# Reading a nanobody interface on a periplasmic heavy metal sensor

The starting design is a nanobody that sits mainly through its CDR1 loop on a periplasmic heavy metal sensor from Allomuricauda nanhaiensis, possibly one domain of the full protein.

Target: MVFFNVGLSQEDCQLGVGGQDDQVIMEVFQLNDNQKDKLKSWSAELKVRNDILKDRAKHLLKRHEGSSPEVLMTFSKQYKDILDSMKQNALMMDRRLLSTLNAKQYNLYLELCSQLTLRPMYVDRSVDEK

Starting nanobody: DVQLVESGGGSVQAGGSLRLSCAASGKILFLIAMGWFRQAPGKEREGVAAGSRVDGTTYYADSVKGRFTVSLDNAENTVYLQMNSLKPEDTALYYCAAGTKLSSDWTRPEKYKYWGQGTQVTVSS

Structure prediction before any mutation:
């Protein structure tokens, strides 16, 4: 019997700010104009950060084209570090947007995560609820 | 990067039953509305049934009320269509559809961003 690692912990409930779903995020959470402006700014920041990392990855691949197995092992570690950085950038942007949500919007986020058995990101929300 | 895959179609005699399934995968966090459309040859695609993942709201076309039931299994990311008392006029290609909002205009195909490839249902006399 193949024992699948089903994960004893839930997957994280990620929004994907700065990806292909920014318009969907605006619509589903009914973001106000201030929240929309922040989302657009953070998506632009993410693009800049990730373009730098993608450029590093491109040069890394080019530099190690046709390399020996020993060099490829070092390359894969450096490449993984770049991917981890991109993941941390994406998580940071999701947390920033979540921190702007009012109670109704954040409760919707929690409900969507719960429906999919995903672990929500708990953030300090600095909004004065009106 | 959302994928919808239908299954459960086939041929049945009039009066029979079928259960269609539509499994959703990919970036499905924002899929609020899920439902079913159908298209018979030479006809326009029409809404059959739709449901909301978050509040349980459902809509049905008048032609299927009392015979068809839509249900959602959020744990399996699957929407079902239970079709009972099938009639020859139910013969069609059935499509799963998903979108970010469910409202009273649920029959408009342009309200749904994601679509499956369809599963054939054939009801013989």
């Amino acid at each position: 019997m193949v024992f699948f690692n089903v994960g004893l912990s839930q997957e994280d409930c990620q929004l994907g700010v700065g990806g292909q779903d920014d318009q969907v995020i605006m619509e589903v959470f009914q973001l106000n104009d201030n929240q929309k402006d922040k989302l657009k700014s953070w998506s632009a920041e993410l693009k800049v950060r990730n373009d730098i990392l993608k450029d590093r990855a491109k040069h890394l691949l080019k530099r190690h084209e046709g390399s020996s197995p020993e060099v490829l092992m070092t390359f894969s570690k450096q490449y993984k570090d770049i991917l981890d950085s991109m993941k941390q950038n994406a998580l940071m942007m999701d947390r920033r947007l979540l921190s702007t949500l009012n109670a109704k919007q954040y409760n919707l986020y929690l409900e969507l995560c719960s429906q999919l058995t995903l672990r929500p990101m708990y953030v300090d929300r600095s909004v004065d609820e009106k | 990067d959302v994928q919808l895959v239908e299954s459960g179609g086939g041929s049945v005699q009039a009066g029979g039953s079928l259960r269609l399934s539509c499994a959703a995968s990919g970036k499905i966090l924002f899929l609020i509305a899920m439902g079913w459309f159908r298209q018979a040859p030479g006809k326009e695609r029409e809404g059959v049934a739709a449901g909301s993942r978050v509040d349980g709201t459902t809509y049905y076309a008048d032609s299927v009320k009392g015979r068809f039931t839509v249900s959602l299994d959020n744990a399996e990311n699957t929407v079902y269509l239970q079709m009972n008392s099938l009639k020859p006029e139910d013969t069609a290609l059935y499509y799963c559809a998903a979108g970010t909002k469910l409202s009273s205009d649920w029959t408009r195909p342009e309200k749904y961003k994601y679509w499956g490839q369809g599963t054939q249902v054939t009801v013989s006399s």

Numbering is sequential along each chain, not an antibody scheme. All structures and effects on binding here come from computation, not experiment.

The binder's Phe30 lies against target Leu15, Val24, Ile25, Val28 and Phe29. Binder Leu29 meets target Cys13, Leu112 and Leu116, with Ile28 also on Leu116 and Ile32 on Leu112. Binder Lys27 forms a salt bridge with target Asp21 and a hydrogen bond to the Leu15 backbone. Beyond CDR1, the binder's Arg53 rests on target Leu116, Asn74 hydrogen-bonds to Gln115, and Thr100 touches Val28.

Each mutant is compared with the template, meaning the best design so far.

## The CDR1 and CDR2 contacts

Changing binder phenylalanine 30 to histidine is expected to reduce affinity sharply. The mutant has no reliable docked position. Histidine is smaller and more polar, and probably a poor match for the greasy patch around target Val24, Ile25 and Phe29.

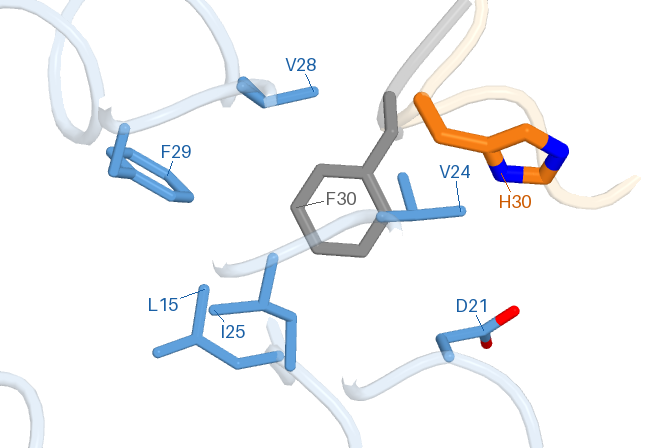
Phenylalanine 30 to histidine near target Leu15, Val24, Ile25, Val28 and Phe29, with the old side chain gray, the new one orange and target residues blue. Here and below, any dashes link polar atoms that lie close in one sampled model; some don't hold up in repeat predictions, and the text doesn't count them.

With valine 54 to isoleucine, in CDR2, the modelled interface improves. Valine only grazes target Leu112, whereas isoleucine settles against Leu108, and binder Arg53 picks up target Gln115. The extra carbon plausibly helps reach the helix. This becomes the template.

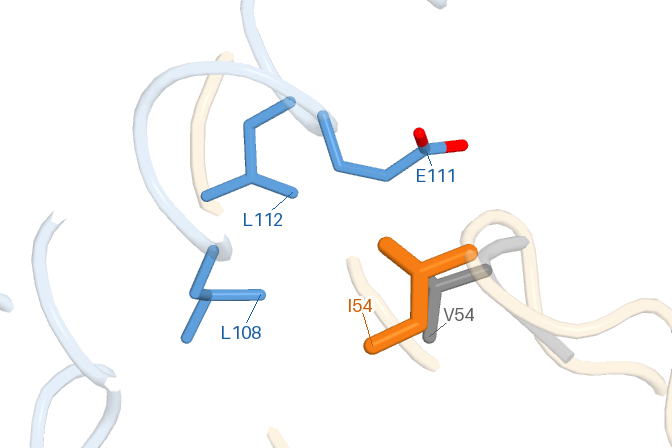
Valine 54 to isoleucine beside target Leu108, Glu111 and Leu112.

Leucine 29 to aspartate, phenylalanine 30 to asparagine and lysine 113 to proline together come out far behind in the prediction. No pose is trustworthy. Two hydrophobic contact residues turn polar, a likely cost, although the proline, replacing a lysine that skims target Val24, could also disturb CDR3.

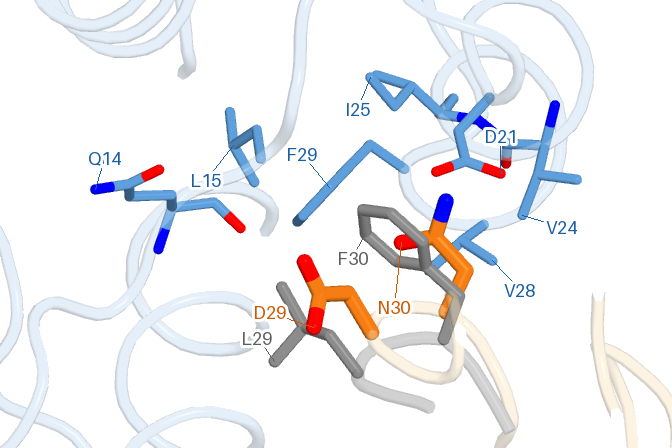
Phenylalanine 30 to asparagine and leucine 29 to aspartate, laid onto the earlier pose near target Leu15, Val24 and Phe29.

Arginine 53 to tryptophan is expected to reduce affinity. Arginine lies along target Gln115 and Leu116, while the mutant's placement is uncertain. A rigid ring system may not follow that surface as a flexible chain can.

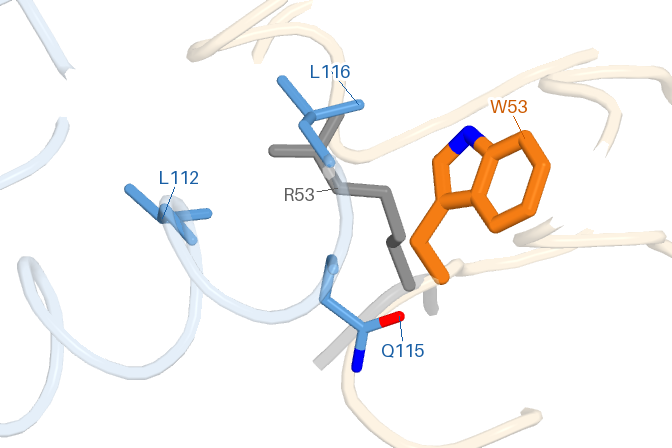
Arginine 53 to tryptophan beside target Leu112, Gln115 and Leu116.

The modelled interface deteriorates badly when leucine 29 to isoleucine is combined with isoleucine 54 to lysine and threonine 100 to leucine. The original residues touch the target's Leu112 region, Leu108 and Val28 respectively, but the mutant docks without confidence. Altered branching, added charge or extra bulk could each be responsible.

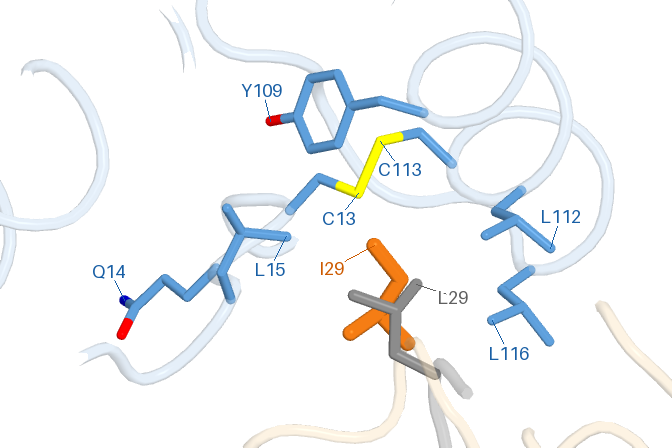
Leucine 29 to isoleucine near target Cys13, Leu112 and Leu116.

## Around target Asp21, Val28 and Leu112

A mutant carrying lysine 27 to arginine, phenylalanine 30 to tyrosine and lysine 101 to arginine comes out ahead in the prediction. Tyr30 keeps the ring's hydrophobic partners, reaches target Asp21 and adds a hydrogen bond to the Leu15 backbone. Arg27 makes a salt bridge with target Asp21 and a hydrogen bond to Gln20. Position 101 has no stable contact either way.

The new polar contacts are a plausible explanation, though no edit is isolated. All three enter the template, where binder Ile54 now rests on target Glu111.

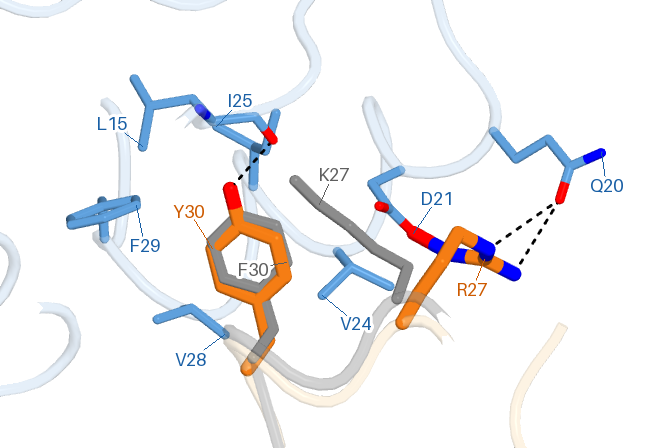
Phenylalanine 30 to tyrosine and lysine 27 to arginine near target Leu15, Gln20, Asp21 and Val24.

Trimming threonine 100 to serine is expected to reduce affinity. Threonine sits against target Val28, but serine only brushes Val24 and Val28. The missing methyl group seems to provide useful packing.

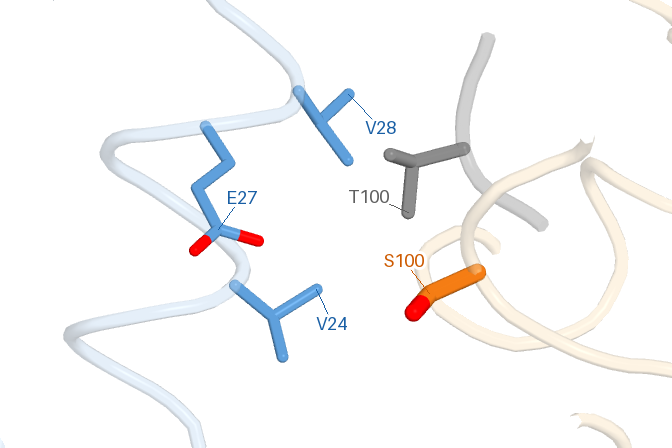
Threonine 100 to serine beside target Val24, Glu27 and Val28.

Leucine 29 to serine, tyrosine 30 to alanine and isoleucine 54 to methionine put the mutant far behind in the prediction. No dependable pose emerges. Shrinking both CDR1 residues presumably leaves target Cys13, Leu112 and the Phe29 patch poorly covered, and methionine's own effect cannot be separated out.

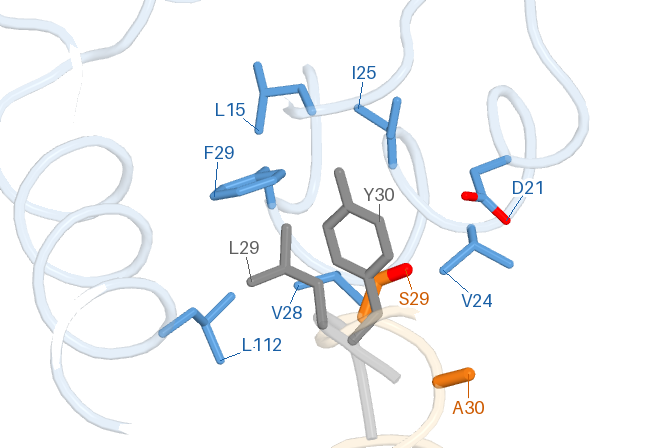
Leucine 29 to serine and tyrosine 30 to alanine, laid onto the earlier pose near target Leu15, Val24, Phe29 and Leu112.

With tyrosine 30 to threonine, the modelled interface deteriorates greatly. Of the ring's partners, only target Val28 remains. Other binder residues gain polar contacts: Arg101 with the target's Val28 backbone, and Lys113 and Tyr114 with Asp21. These apparently cannot replace the ring.

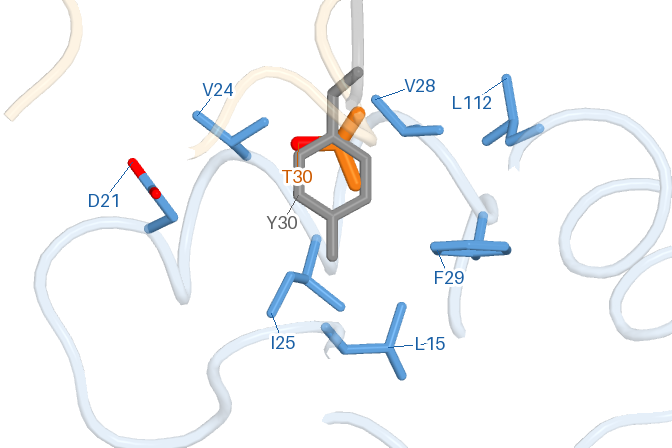
Tyrosine 30 to threonine near target Leu15, Asp21, Val24, Val28 and Phe29.

Leucine 29 to valine is expected to reduce affinity substantially. Leucine reaches target Cys13 and Leu112, whereas the valine mutant cannot be placed reliably. Valine is shorter and branches next to the backbone, so shape probably matters here as well as hydrophobicity.

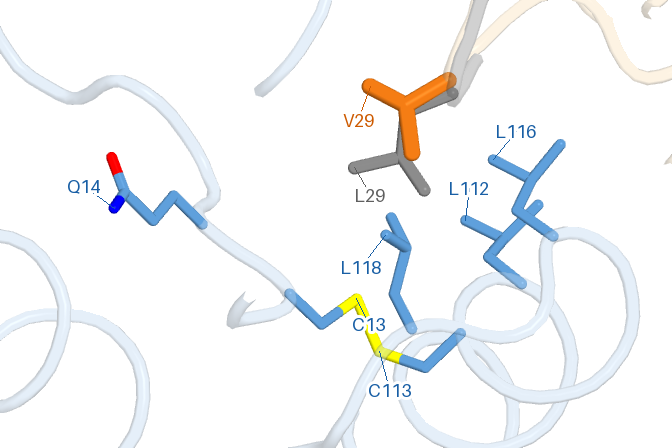
Leucine 29 to valine near target Cys13, Leu112 and Leu116.

Tyrosine 30 to tryptophan comes out far behind in the prediction. Tryptophan keeps the same partners, including the hydrogen bond to target Leu15, but binder Thr100 loses target Val28. The larger ring may crowd the site, though the contacts hardly explain so large a drop.

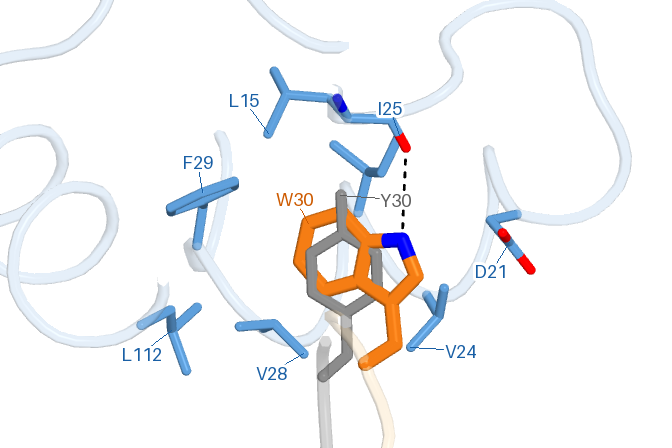
Tyrosine 30 to tryptophan near target Leu15, Val24, Ile25, Val28 and Phe29.

For tyrosine 114 to alanine, in CDR3, the modelled interface deteriorates severely. Tyr114 has no lasting target contact, yet without it the docking becomes uncertain. The contacts offer no explanation; perhaps the ring supports the binder's own loops.

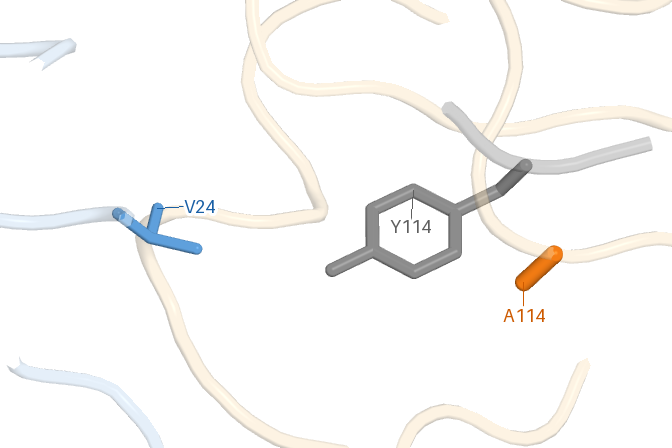
Tyrosine 114 to alanine, with target Val24.

## CDR1 and the rim of the site

Isoleucine 28 to threonine is expected to enhance affinity. Threonine only skims target Leu116, where isoleucine rests against it, but binder Tyr30 gains target Leu112. A smaller, more polar neighbour may let the loop seat better. Thr28 joins the template.

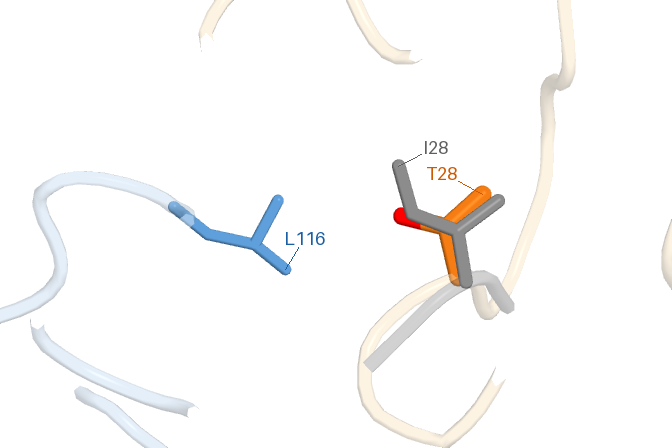
Isoleucine 28 to threonine beside target Leu116.

Arginine 27 to methionine, leucine 29 to methionine and isoleucine 32 to tyrosine together come out behind in the prediction. The binder adopts a different pose. Met27 lacks arginine's salt bridge to target Asp21 and its hydrogen bonds to the Gln14 and Leu15 backbone, and Met29 holds no steady contact. Tyr32 trades target Val28 and Leu112 for Val24 and a hydrogen bond to Asp21, which seemingly does not offset the losses.

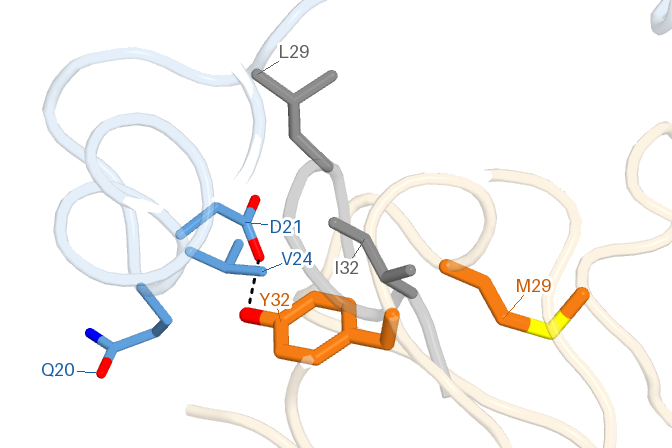
Isoleucine 32 to tyrosine and leucine 29 to methionine near target Gln20, Asp21 and Val24, with the old binder laid onto the new pose.

Tyrosine 30 to asparagine is expected to reduce affinity drastically, and leaves no credible pose. Asparagine can form hydrogen bonds, but it probably lacks the reach and nonpolar surface to span target Leu15, Phe29 and Leu112.

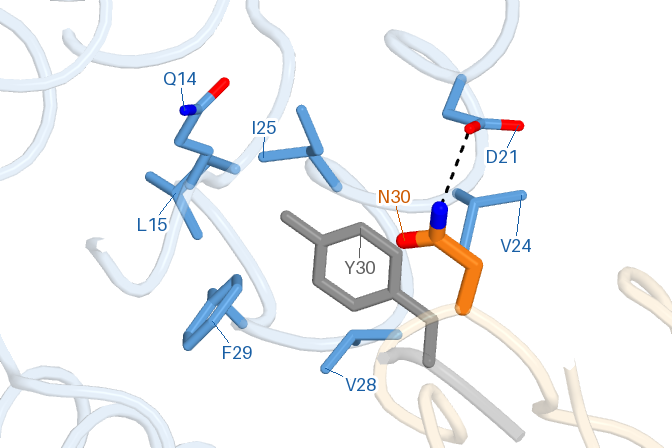
Tyrosine 30 to asparagine near target Leu15, Val24, Ile25, Val28 and Phe29.

The modelled interface deteriorates with arginine 53 to alanine. Arginine lies against target Gln115, which alanine scarcely reaches. Since tryptophan also falls behind, this position seems to suit a long, flexible side chain.

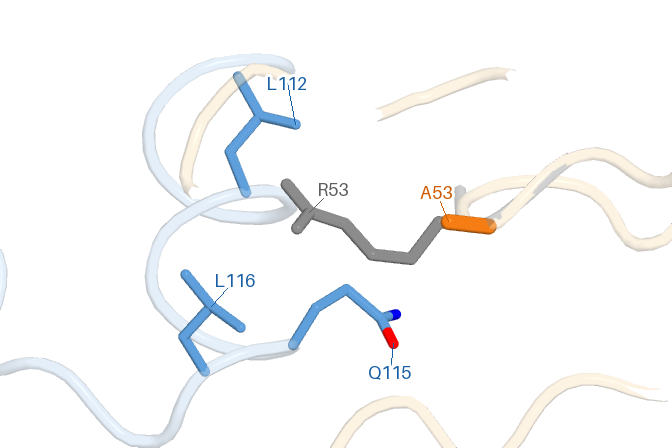
Arginine 53 to alanine beside target Leu112, Gln115 and Leu116.

Arginine 27 to lysine, threonine 100 to isoleucine and lysine 113 to threonine leave the mutant behind in the prediction. Lys27 touches target Asp21 without arginine's salt bridge or backbone hydrogen bonds. Thr113 gives up a salt bridge to target Glu27, and Tyr30 loses target Leu112. In return, Ile100 adds contact with Glu27, and Arg101 hydrogen-bonds to that residue's backbone. The lost charge pairs may outweigh these gains, but no single edit can be blamed.

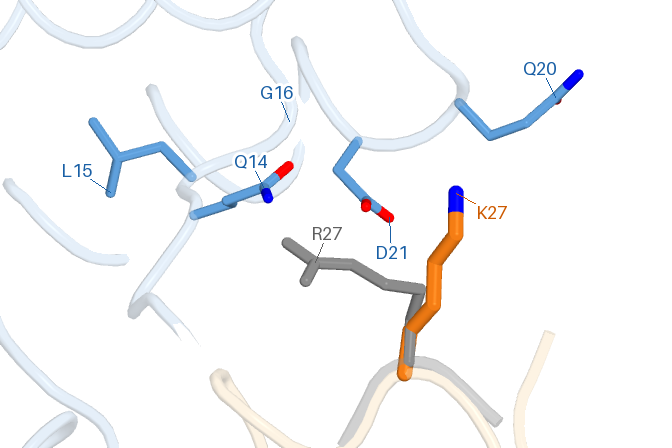
Arginine 27 to lysine near target Gln14, Leu15 and Asp21.

## What the target wants

The best design carries Arg27, Thr28, Tyr30, Ile54 and Arg101. It comes out far ahead of the start in the prediction, with moderate confidence in the modelled interface.

Final nanobody: DVQLVESGGGSVQAGGSLRLSCAASGRTLYLIAMGWFRQAPGKEREGVAAGSRIDGTTYYADSVKGRFTVSLDNAENTVYLQMNSLKPEDTALYYCAAGTRLSSDWTRPEKYKYWGQGTQVTVSS

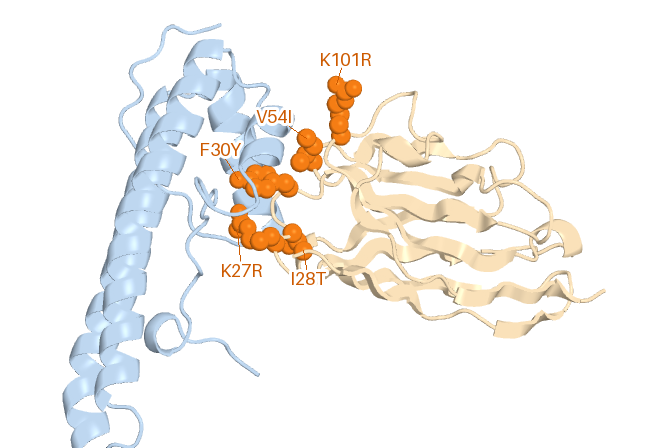
The final complex, with the target pale blue, the binder pale orange and side chains that differ from the start as orange spheres.

The predictions favor a hydrophobic centre built on CDR1. Binder position 30 wants tyrosine or phenylalanine against target Leu15, Val24, Ile25, Val28 and Phe29, with tyrosine also bonding to the Leu15 backbone. Position 29 wants leucine against target Cys13, Leu112 and Leu116, backed by binder Ile32 and a modest threonine at 28.

Around that centre, they favor binder Arg27 facing target Asp21, Arg53 along Gln115, Ile54 on the same helix, and Thr100 on Val28. Binder Lys113 pairs with target Glu27, though it is never edited alone, and Asn74 keeps its bond to Gln115 but is untested.

The changes the predictions disfavor are smaller or bulkier replacements for the ring at 30, shortening Leu29 or Thr100, swapping Arg53 for alanine or tryptophan, and removing the ring of Tyr114, even though it makes no steady contact with the target.